# Redesigning a nanobody against a protein adenylyltransferase

The nanobody covers a patch of a protein adenylyltransferase (possibly one domain of it) where charged helical surfaces lie beside loops bearing hydrophobic side chains. All structures here are models, and whether an edit strengthens, weakens or maintains binding is a computed prediction, never a measurement.

Target: MKKQQIKTGWPKGNIVITKEEILKTLAKDKPELQKQFKVSKIALFGSYARGDQQAGSDVDILVEVDPSIGLDFVTLAERIERLLGVSVDLVSSRAVKPRAMKFIQPELIYV

Starting nanobody: QVQLVESGGGLVQPGRSLRLSCAASGYTFSEGRTAWYRQAPGKQRELVASIIGVGVTNYADSVKGRFTISRDNGKNTVYLQMNSLKPEDTAVYYCNVQRYDYWGQGTQVTVSS

Backbone model:
């Protein structure tokens, strides 16, 4: 019997960062994010907040940031993506239209 | 290219300890999510432990208090210290880097009288 060689094509459906891992990690780094980027609030939403995520799903994160952040918003998104090691969809609360917020609000989990 | 190499597996008696190592080439463990998974024959692969970001750790309930995941950035290596091993810990253990979906080839741990 030959052991399986794992070089490429490893099943990707087995790798899903958990809601608990995301929340613990964001909570731990929140003081540094507040200091460096002036983030006042951070929340998880979307499939990871609901518990119906699939492998490859982006982690949806809502932030409340000072309007002066400007281009550092991209840097913030990249920082969170590096921190979690998965694709992140970072959304400013200010950019969410009221209609969309109606659907997001019930699933928000603040850290 | 990135390679992950697990080592430290073996056959041990119940109650003993093993330390698994995951060494990387072409990748640096300083950030992101690195995890140990295990798969026993006929069972689904399960998360054992993970280390994320600045060192936030998570453990499966079945190993909490017995296993410790750690990272040595100087040696670019992630470890799994496994204490008080039980027969139900018998499995192939895999190191995984989530961001790029990198996996090692696995190391066998067998806990048996």
């Amino acid at each position: 019997m030959k052991k399986q060689q794992i070089k490429t094509g490893w099943p990707k459906g087995n790798i899903v960062i958990t809601k608990e891992e995301i929340l613990k990690t964001l909570a731990k780094d929140k003081p540094e994010l507040q200091k460096q980027f002036k983030v006042s609030k951070i929340a998880l939403f979307g499939s990871y907040a609901r518990g119906d995520q699939q492998a490859g799903s982006d982690v949806d994160i809502l932030v409340e940031v000072d309007p002066s952040i400007g281009l550092d918003f991209v840097t913030l998104a990249e920082r969170i993506e590096r921190l979690l090691g998965v694709s992140v969809d970072l959304v400013s609360s200010r950019a969410v239209k009221p209609r969309a917020m109606k659907f997001i609000q019930p699933e928000l989990i603040y850290v | 290219q990135v390679q992950l190499v697990e080592s430290g597996g073996g056959l041990v008696q119940p109650g003993r300890s093993l330390r698994l190592s995951c060494a990387a080439s072409g990748y640096t463990f300083s950030e992101g999510r690195t995890a140990w998974y295990r798969q026993a024959p006929g069972k689904q692969r399960e998360l054992v432990a993970s280390i994320i970001g600045v060192g936030v750790t998570n453990y499966a309930d079945s190993v909490k208090g017995r296993f410790t995941i750690s990272r040595d950035n100087g040696k670019n290596t992630v470890y799994l210290q496994m204490n008080s091993l039980k027969p139900e810990d018998t499995a192939v253990y895999y190191c995984n880097v989530q961001r790029y979906d990198y996996w090692g080839q696995g190391t066998q741990v067998t806990v048996s009288s």

Numbering is sequential along each chain, without antibody conventions. Initially, CDR1 meets the target's Ile17, Glu21 and Arg82, CDR2 follows the helix from Glu21 to Lys28, CDR3 reaches Ile15, Glu81 and Gly85, and the framework touches Trp10. Edited residues are always the binder's, and their contact partners the target's. Each trial is made from, and compared with, the working design, the best so far.

1. E31D/R99T shortens two salt-bridging side chains: Glu31 pairs with Arg82, and Arg99 with Glu81, while also bonding backbone to backbone with Gly85. The variant is inferior by the score. It has no reliable pose, perhaps because both charge pairs are disturbed together.

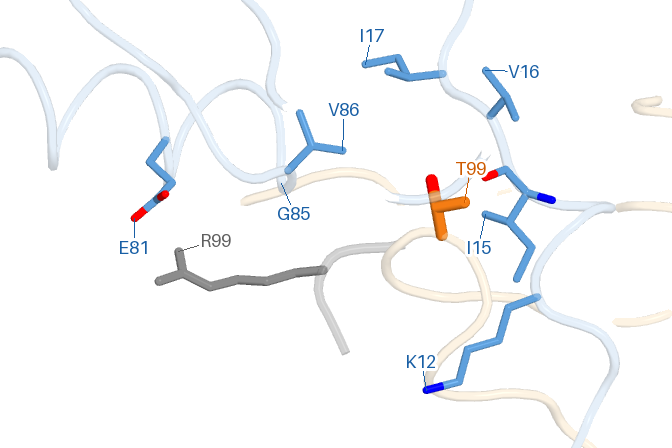
R99T overlaid on the earlier pose near Glu81 and Gly85, with the old side chain gray, the new one orange and target residues blue. Throughout, dashed lines are the polar contacts of just the one model drawn; some don't hold up in repeat predictions, and the text doesn't count them.

2. G32S/N58P/D101N replaces Gly32, whose backbone bonds to Arg82's; Asn58, which contacts Glu21 and hydrogen-bonds to Lys24; and Asp101, which grazes Trp10, Lys12 and Ile15. By the score this is far inferior. No binding mode is dependable enough to show why.

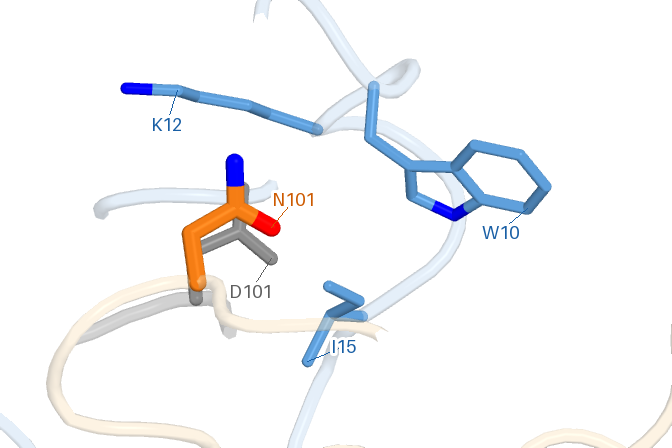
D101N overlaid on the earlier pose beside Trp10, Lys12 and Ile15.

3. G32L/R33H/D101G changes Gly32 and Asp101 along with Arg33, which lies against Ile17 and forms a salt bridge with Glu21. The result is far inferior, and its placement is uncertain. Histidine, shorter and usually neutral, probably cannot maintain that bridge, though either other edit could contribute.

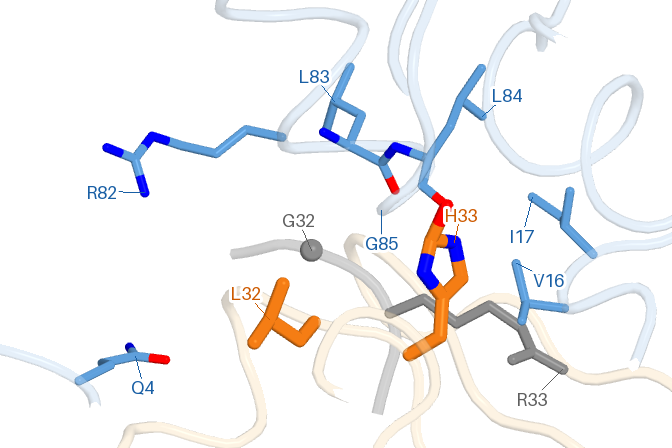
R33H and G32L near Ile17, Arg82 and Leu84.

4. E31D/I52N shortens Arg82's partner and puts an amide in place of Ile52, which rests on Ile17, Glu21 and Thr25. This proves far superior by the score and becomes the working design. Asn52 hydrogen-bonds to Thr25, while Asp31 only brushes Arg82. The binder shifts, so that its Arg33 reaches Leu84 and the Val16 backbone, and its Val54 backbone bonds to Lys28. Gly32's hydrogen bond and Asn58's contacts disappear. A small polar residue at 52 may permit better seating, although neither edit is tested alone.

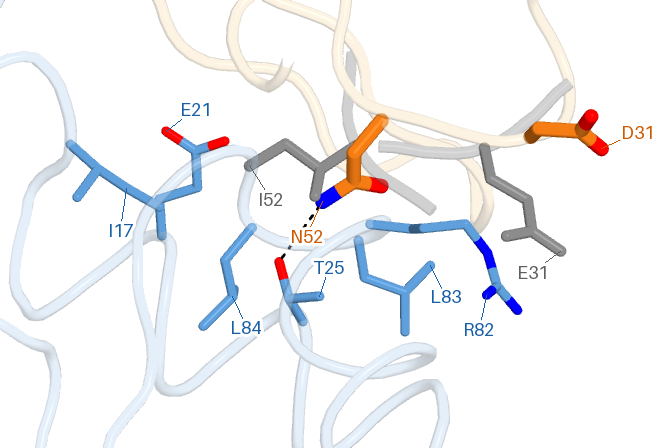
I52N and E31D with Glu21, Thr25 and Arg82.

5. G32R/R33K alters Gly32, now just skimming Arg82, and Arg33, which engages Val16, Ile17, Glu21, Arg82, Leu84 and Gly85. The score places it far below the working design, and no convincing pose emerges. Lysine keeps the charge but lacks arginine's branched hydrogen-bonding group, and Arg32 may be repelled by Arg82.

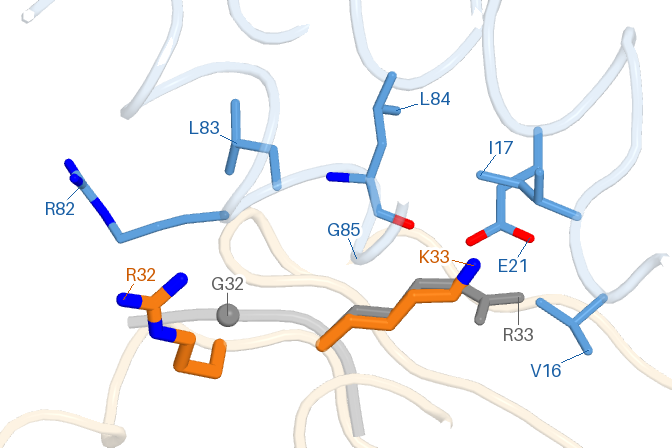
R33K and G32R overlaid on the earlier pose near Val16, Glu21 and Arg82.

6. Q98G/D101N removes the Gln98 side chain from Val16 and Gly85 and neutralizes Asp101, which has no lasting contact. The pair is superior by the score and is carried forward. Gly98 hardly touches the target, but Asn101 sits on Ile15 and bonds to the Gly13 backbone. In the shifted pose, framework Tyr37 bonds to the Val16 backbone and framework Leu47 packs against Val16. Removing glutamine plausibly makes room for them.

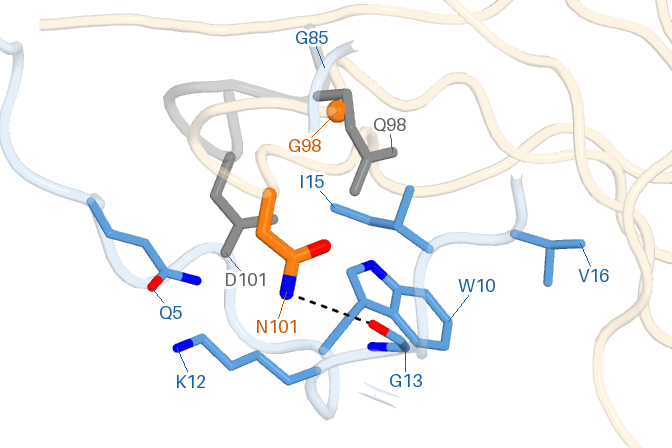
D101N and Q98G near Gly13, Ile15, Val16 and Gly85.

7. G26Y/R33V/V56S changes the noncontacting Gly26, the extensively engaged Arg33, and Val56, which leans on Lys24 and Lys28. It comes out far inferior, without a trustworthy pose. The likeliest cause is that valine offers neither arginine's reach nor its charge.

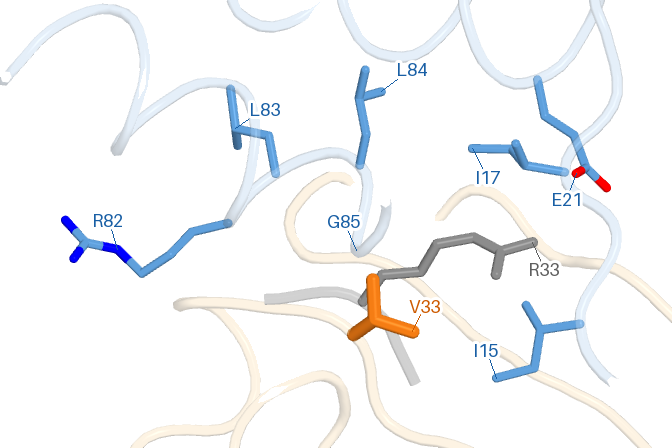
R33V near Ile17, Glu21 and Leu84.

8. G55D/N58P/R99T replaces Gly55 at the fringe of Lys28, Asn58 against Glu21, and Arg99 on Glu81 and Gly85. By the score the variant is superior, and it becomes the working design. Asp55 stays marginal, Pro58 still contacts Glu21, and Thr99 trades the salt bridge for a hydrogen bond to the Glu81 backbone. The binder's Asp31 now pairs with Arg82 and its Val56 reaches Thr25, though its Tyr102 leaves Ile6. R99T and N58P both appeared in inferior variants earlier, so their effects may depend on the surrounding sequence and pose.

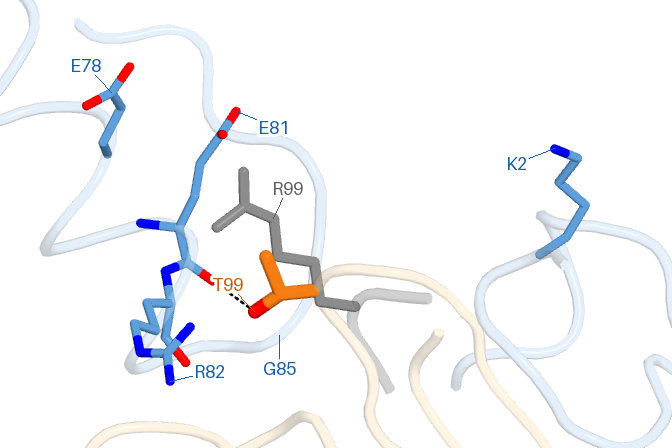
R99T beside Glu81, Arg82 and Gly85.

9. N52V/Y102H exchanges Asn52, the hydrogen-bond partner of Thr25, and Tyr102, which grazes Gln4. This is far inferior by the score, with no settled placement. Valine's side chain cannot hydrogen-bond, making position 52 the stronger suspect.

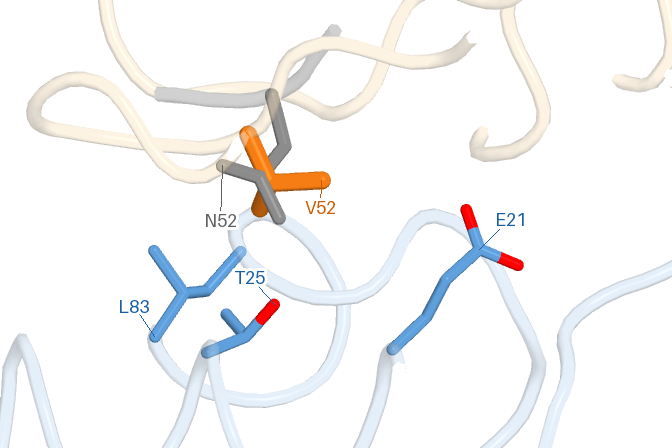
N52V among Glu21, Thr25 and Leu83.

10. V56H/N101F puts rings in place of Val56, on Lys24 and Thr25, and Asn101, on Ile15. The variant scores as far inferior. Either ring might crowd the interface, but the pose is too uncertain to tell.

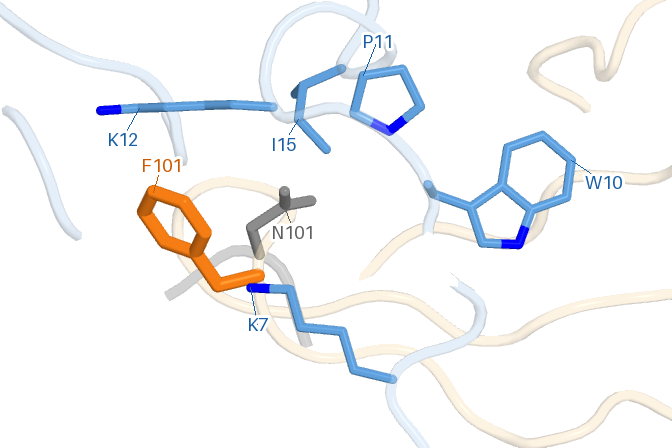
N101F overlaid on the earlier pose near Trp10, Lys12 and Ile15.

11. V56F/T99S enlarges Val56, against Lys24 and Thr25, and trims Thr99, bonded to the Glu81 backbone. The outcome is inferior by the score. Phe56 contacts Glu21 and Lys24 but not Thr25, and Ser99 loses the hydrogen bond. Threonine's methyl group may help hold its hydroxyl in position.

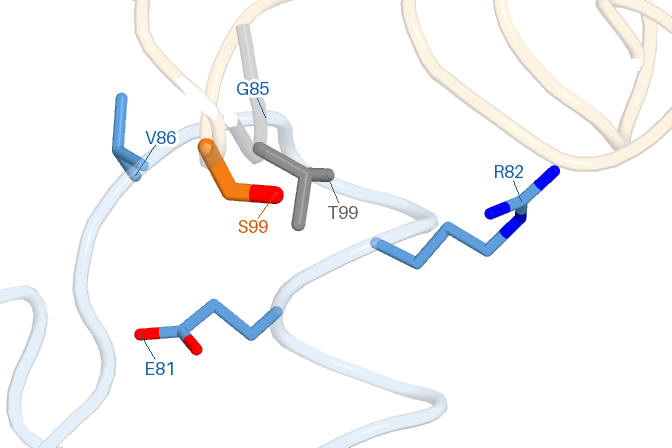
T99S beside Glu81, Arg82 and Gly85.

12. G53D/D55M changes two peripheral residues, Gly53 near Leu83 and Asp55 near Lys28. By the score it is far inferior. Both replacements remain peripheral, yet the binder moves, breaking its Asp31 bridge to Arg82 and its Tyr37 bond to Val16. Local contacts do not explain this; CDR2 may need glycine's backbone freedom at 53.

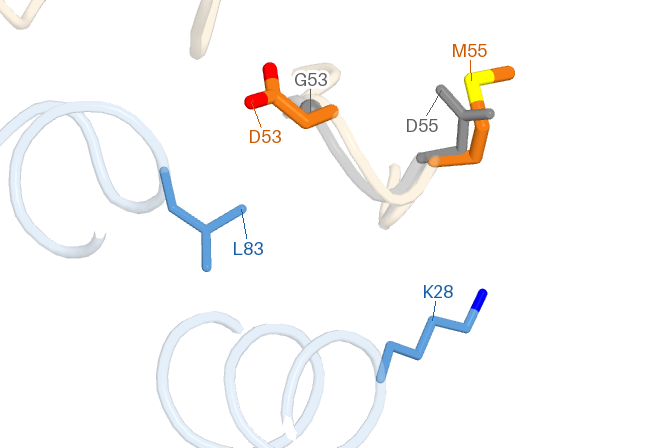
G53D and D55M near Lys28 and Leu83.

13. R33L/T99V makes two polar residues hydrophobic: Arg33, spanning Val16, Glu21 and Leu84, and Thr99, bonded to Glu81. The pair is far inferior. Leu33 retains only Leu84 and the backbone bond to Arg82, while Val99 lies against Trp10, Arg82 and Gly85. As the pose shifts, binder Asp31, Tyr37 and Ser50 lose their bonds to Arg82, Val16 and Glu21, respectively. Nonpolar packing apparently cannot replace this polar network.

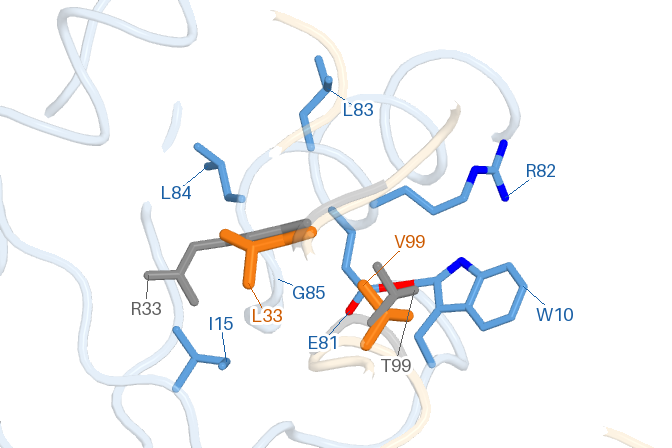
R33L and T99V with Trp10, Arg82, Leu84 and Gly85.

14. Y27R/V56E/G98N alters the noncontacting Tyr27, Val56 on Lys24 and Thr25, and Gly98 at the edge of Ile15 and Gly85. The score marks it as far inferior. The nanobody adopts a different pose, with Glu56 bridging to the target's Arg94 and neither Arg27 nor Asn98 making steady contact. An acid placed near lysines evidently need not pair with them.

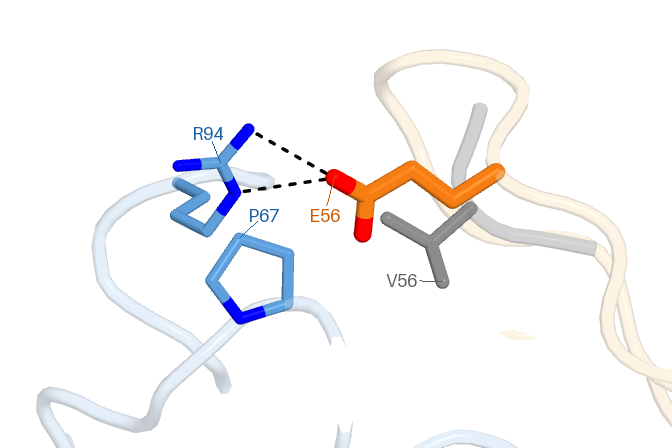
V56E near Pro67 and Arg94, with the old binder overlaid on the new pose.

15. D31E/G98P lengthens Asp31, salt-bridged to Arg82, and stiffens the lightly contacting Gly98. This variant is inferior by the score. Glu31 merely brushes Arg82 and Leu83. Pro98 meets Gly85, but framework Tyr37 and Arg45 stop packing on Val16 and Trp10, respectively. Aspartate's length seems to suit this pose, and proline may hold the framework away.

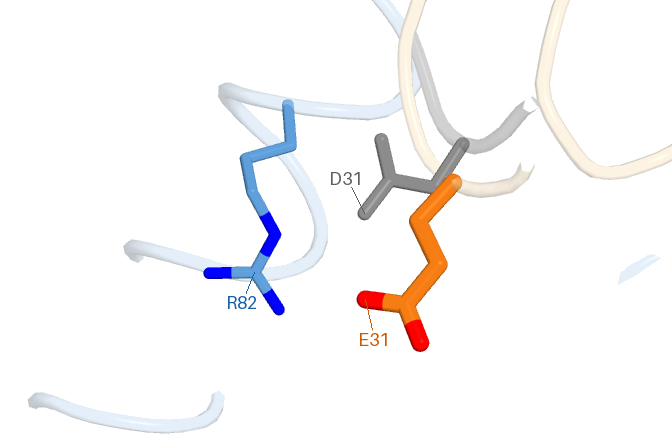
D31E beside Arg82.

16. G98N/N101W adds bulk at Gly98, near Ile15 and Gly85, and at Asn101, on Ile15. The result is again inferior. Asn98 contacts Gly85 and Trp101 reaches Gln4 and Lys7. The pose shifts, and the backbone of framework Arg45 bonds to Asn14, but Tyr37's bond and Leu47's packing at Val16 are lost. These are the contacts gained in trial 6, which suggests that they depend on a compact CDR3.

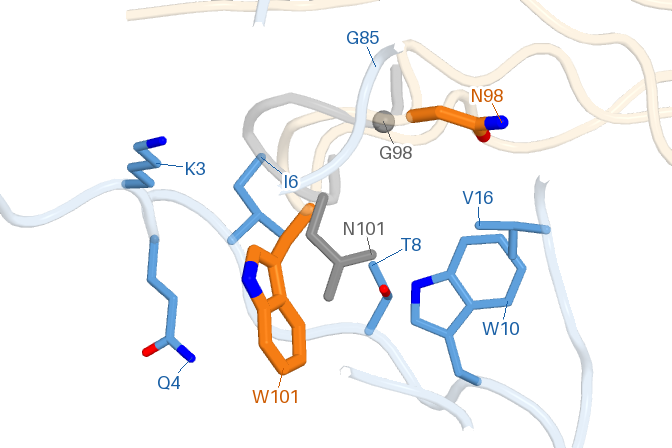
N101W and G98N near Gln4, Val16 and Gly85.

17. N52W/T99K substitutes large side chains for Asn52 and Thr99, the hydrogen-bond partners of Thr25 and Glu81. By the score it is far inferior, and no credible pose is found. Tryptophan may be too bulky for position 52, though the two effects cannot be separated.

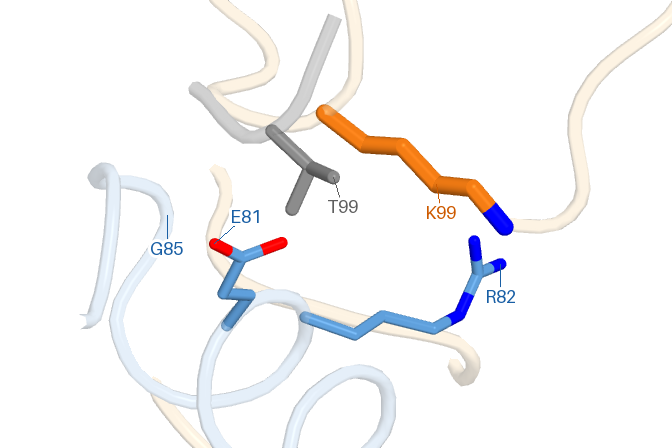
T99K overlaid on the earlier pose near Glu81, Arg82 and Gly85.

18. D31E/N52L/P58N changes Asp31, paired with Arg82; Asn52, bonded to Thr25; and Pro58, resting on Glu21. It is far inferior by the score. Glu31 touches Arg82 without a salt bridge, Leu52 lies on Glu21 and Thr25, and Asn58 and the binder's Thr57 backbone bond to Lys24 again. Arg33 gains packing on Glu21 but lets go of Arg82, Leu84 and Gly85. With leucine resembling the original isoleucine, the binder seems to slide back toward its starting arrangement.

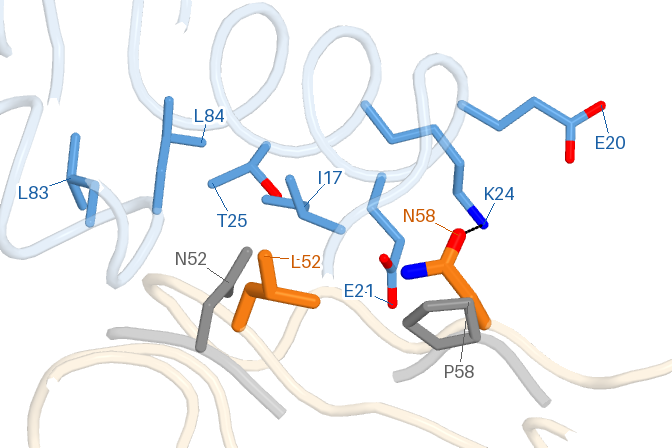
N52L and P58N with Glu21, Lys24 and Thr25.

The best design overall comes from trial 8 and carries E31D/I52N/G55D/N58P/Q98G/R99T/D101N. It is far superior to the start by the score, and its interface is predicted with confidence.

Final nanobody: QVQLVESGGGLVQPGRSLRLSCAASGYTFSDGRTAWYRQAPGKQRELVASINGVDVTPYADSVKGRFTISRDNGKNTVYLQMNSLKPEDTAVYYCNVGTYNYWGQGTQVTVSS

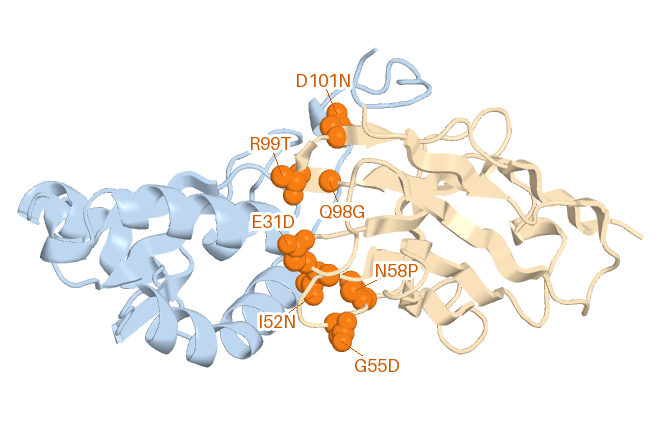
The whole final complex, with the target pale blue, the binder pale orange and side chains that differ from the start as orange spheres.

Since edits always came in groups, preferences at single positions are inferences. The predictions favor arginine at binder position 33, pairing with the target's Glu21, bonding to the Val16 and Arg82 backbones, and packing on Ile17, Leu84 and Gly85. Around it they favor short polar side chains: Asp31 for Arg82, Ser50 for Glu21, Asn52 for Thr25 and Thr99 for the Glu81 backbone. Compact nonpolar Val54, Val56 and Pro58 suit the target's helix from Glu21 to Asp29. Gly98 and Asn101, the latter on Ile15, appear to leave room for the framework, whose Tyr37 and Leu47 meet Val16 and whose Arg45, Tyr94 and Trp103 cover Trp10. The predictions argue against replacing Arg33, adding side chains at Gly32, Gly53 or Gly98, making position 52 hydrophobic, or placing rings at 56 or 101.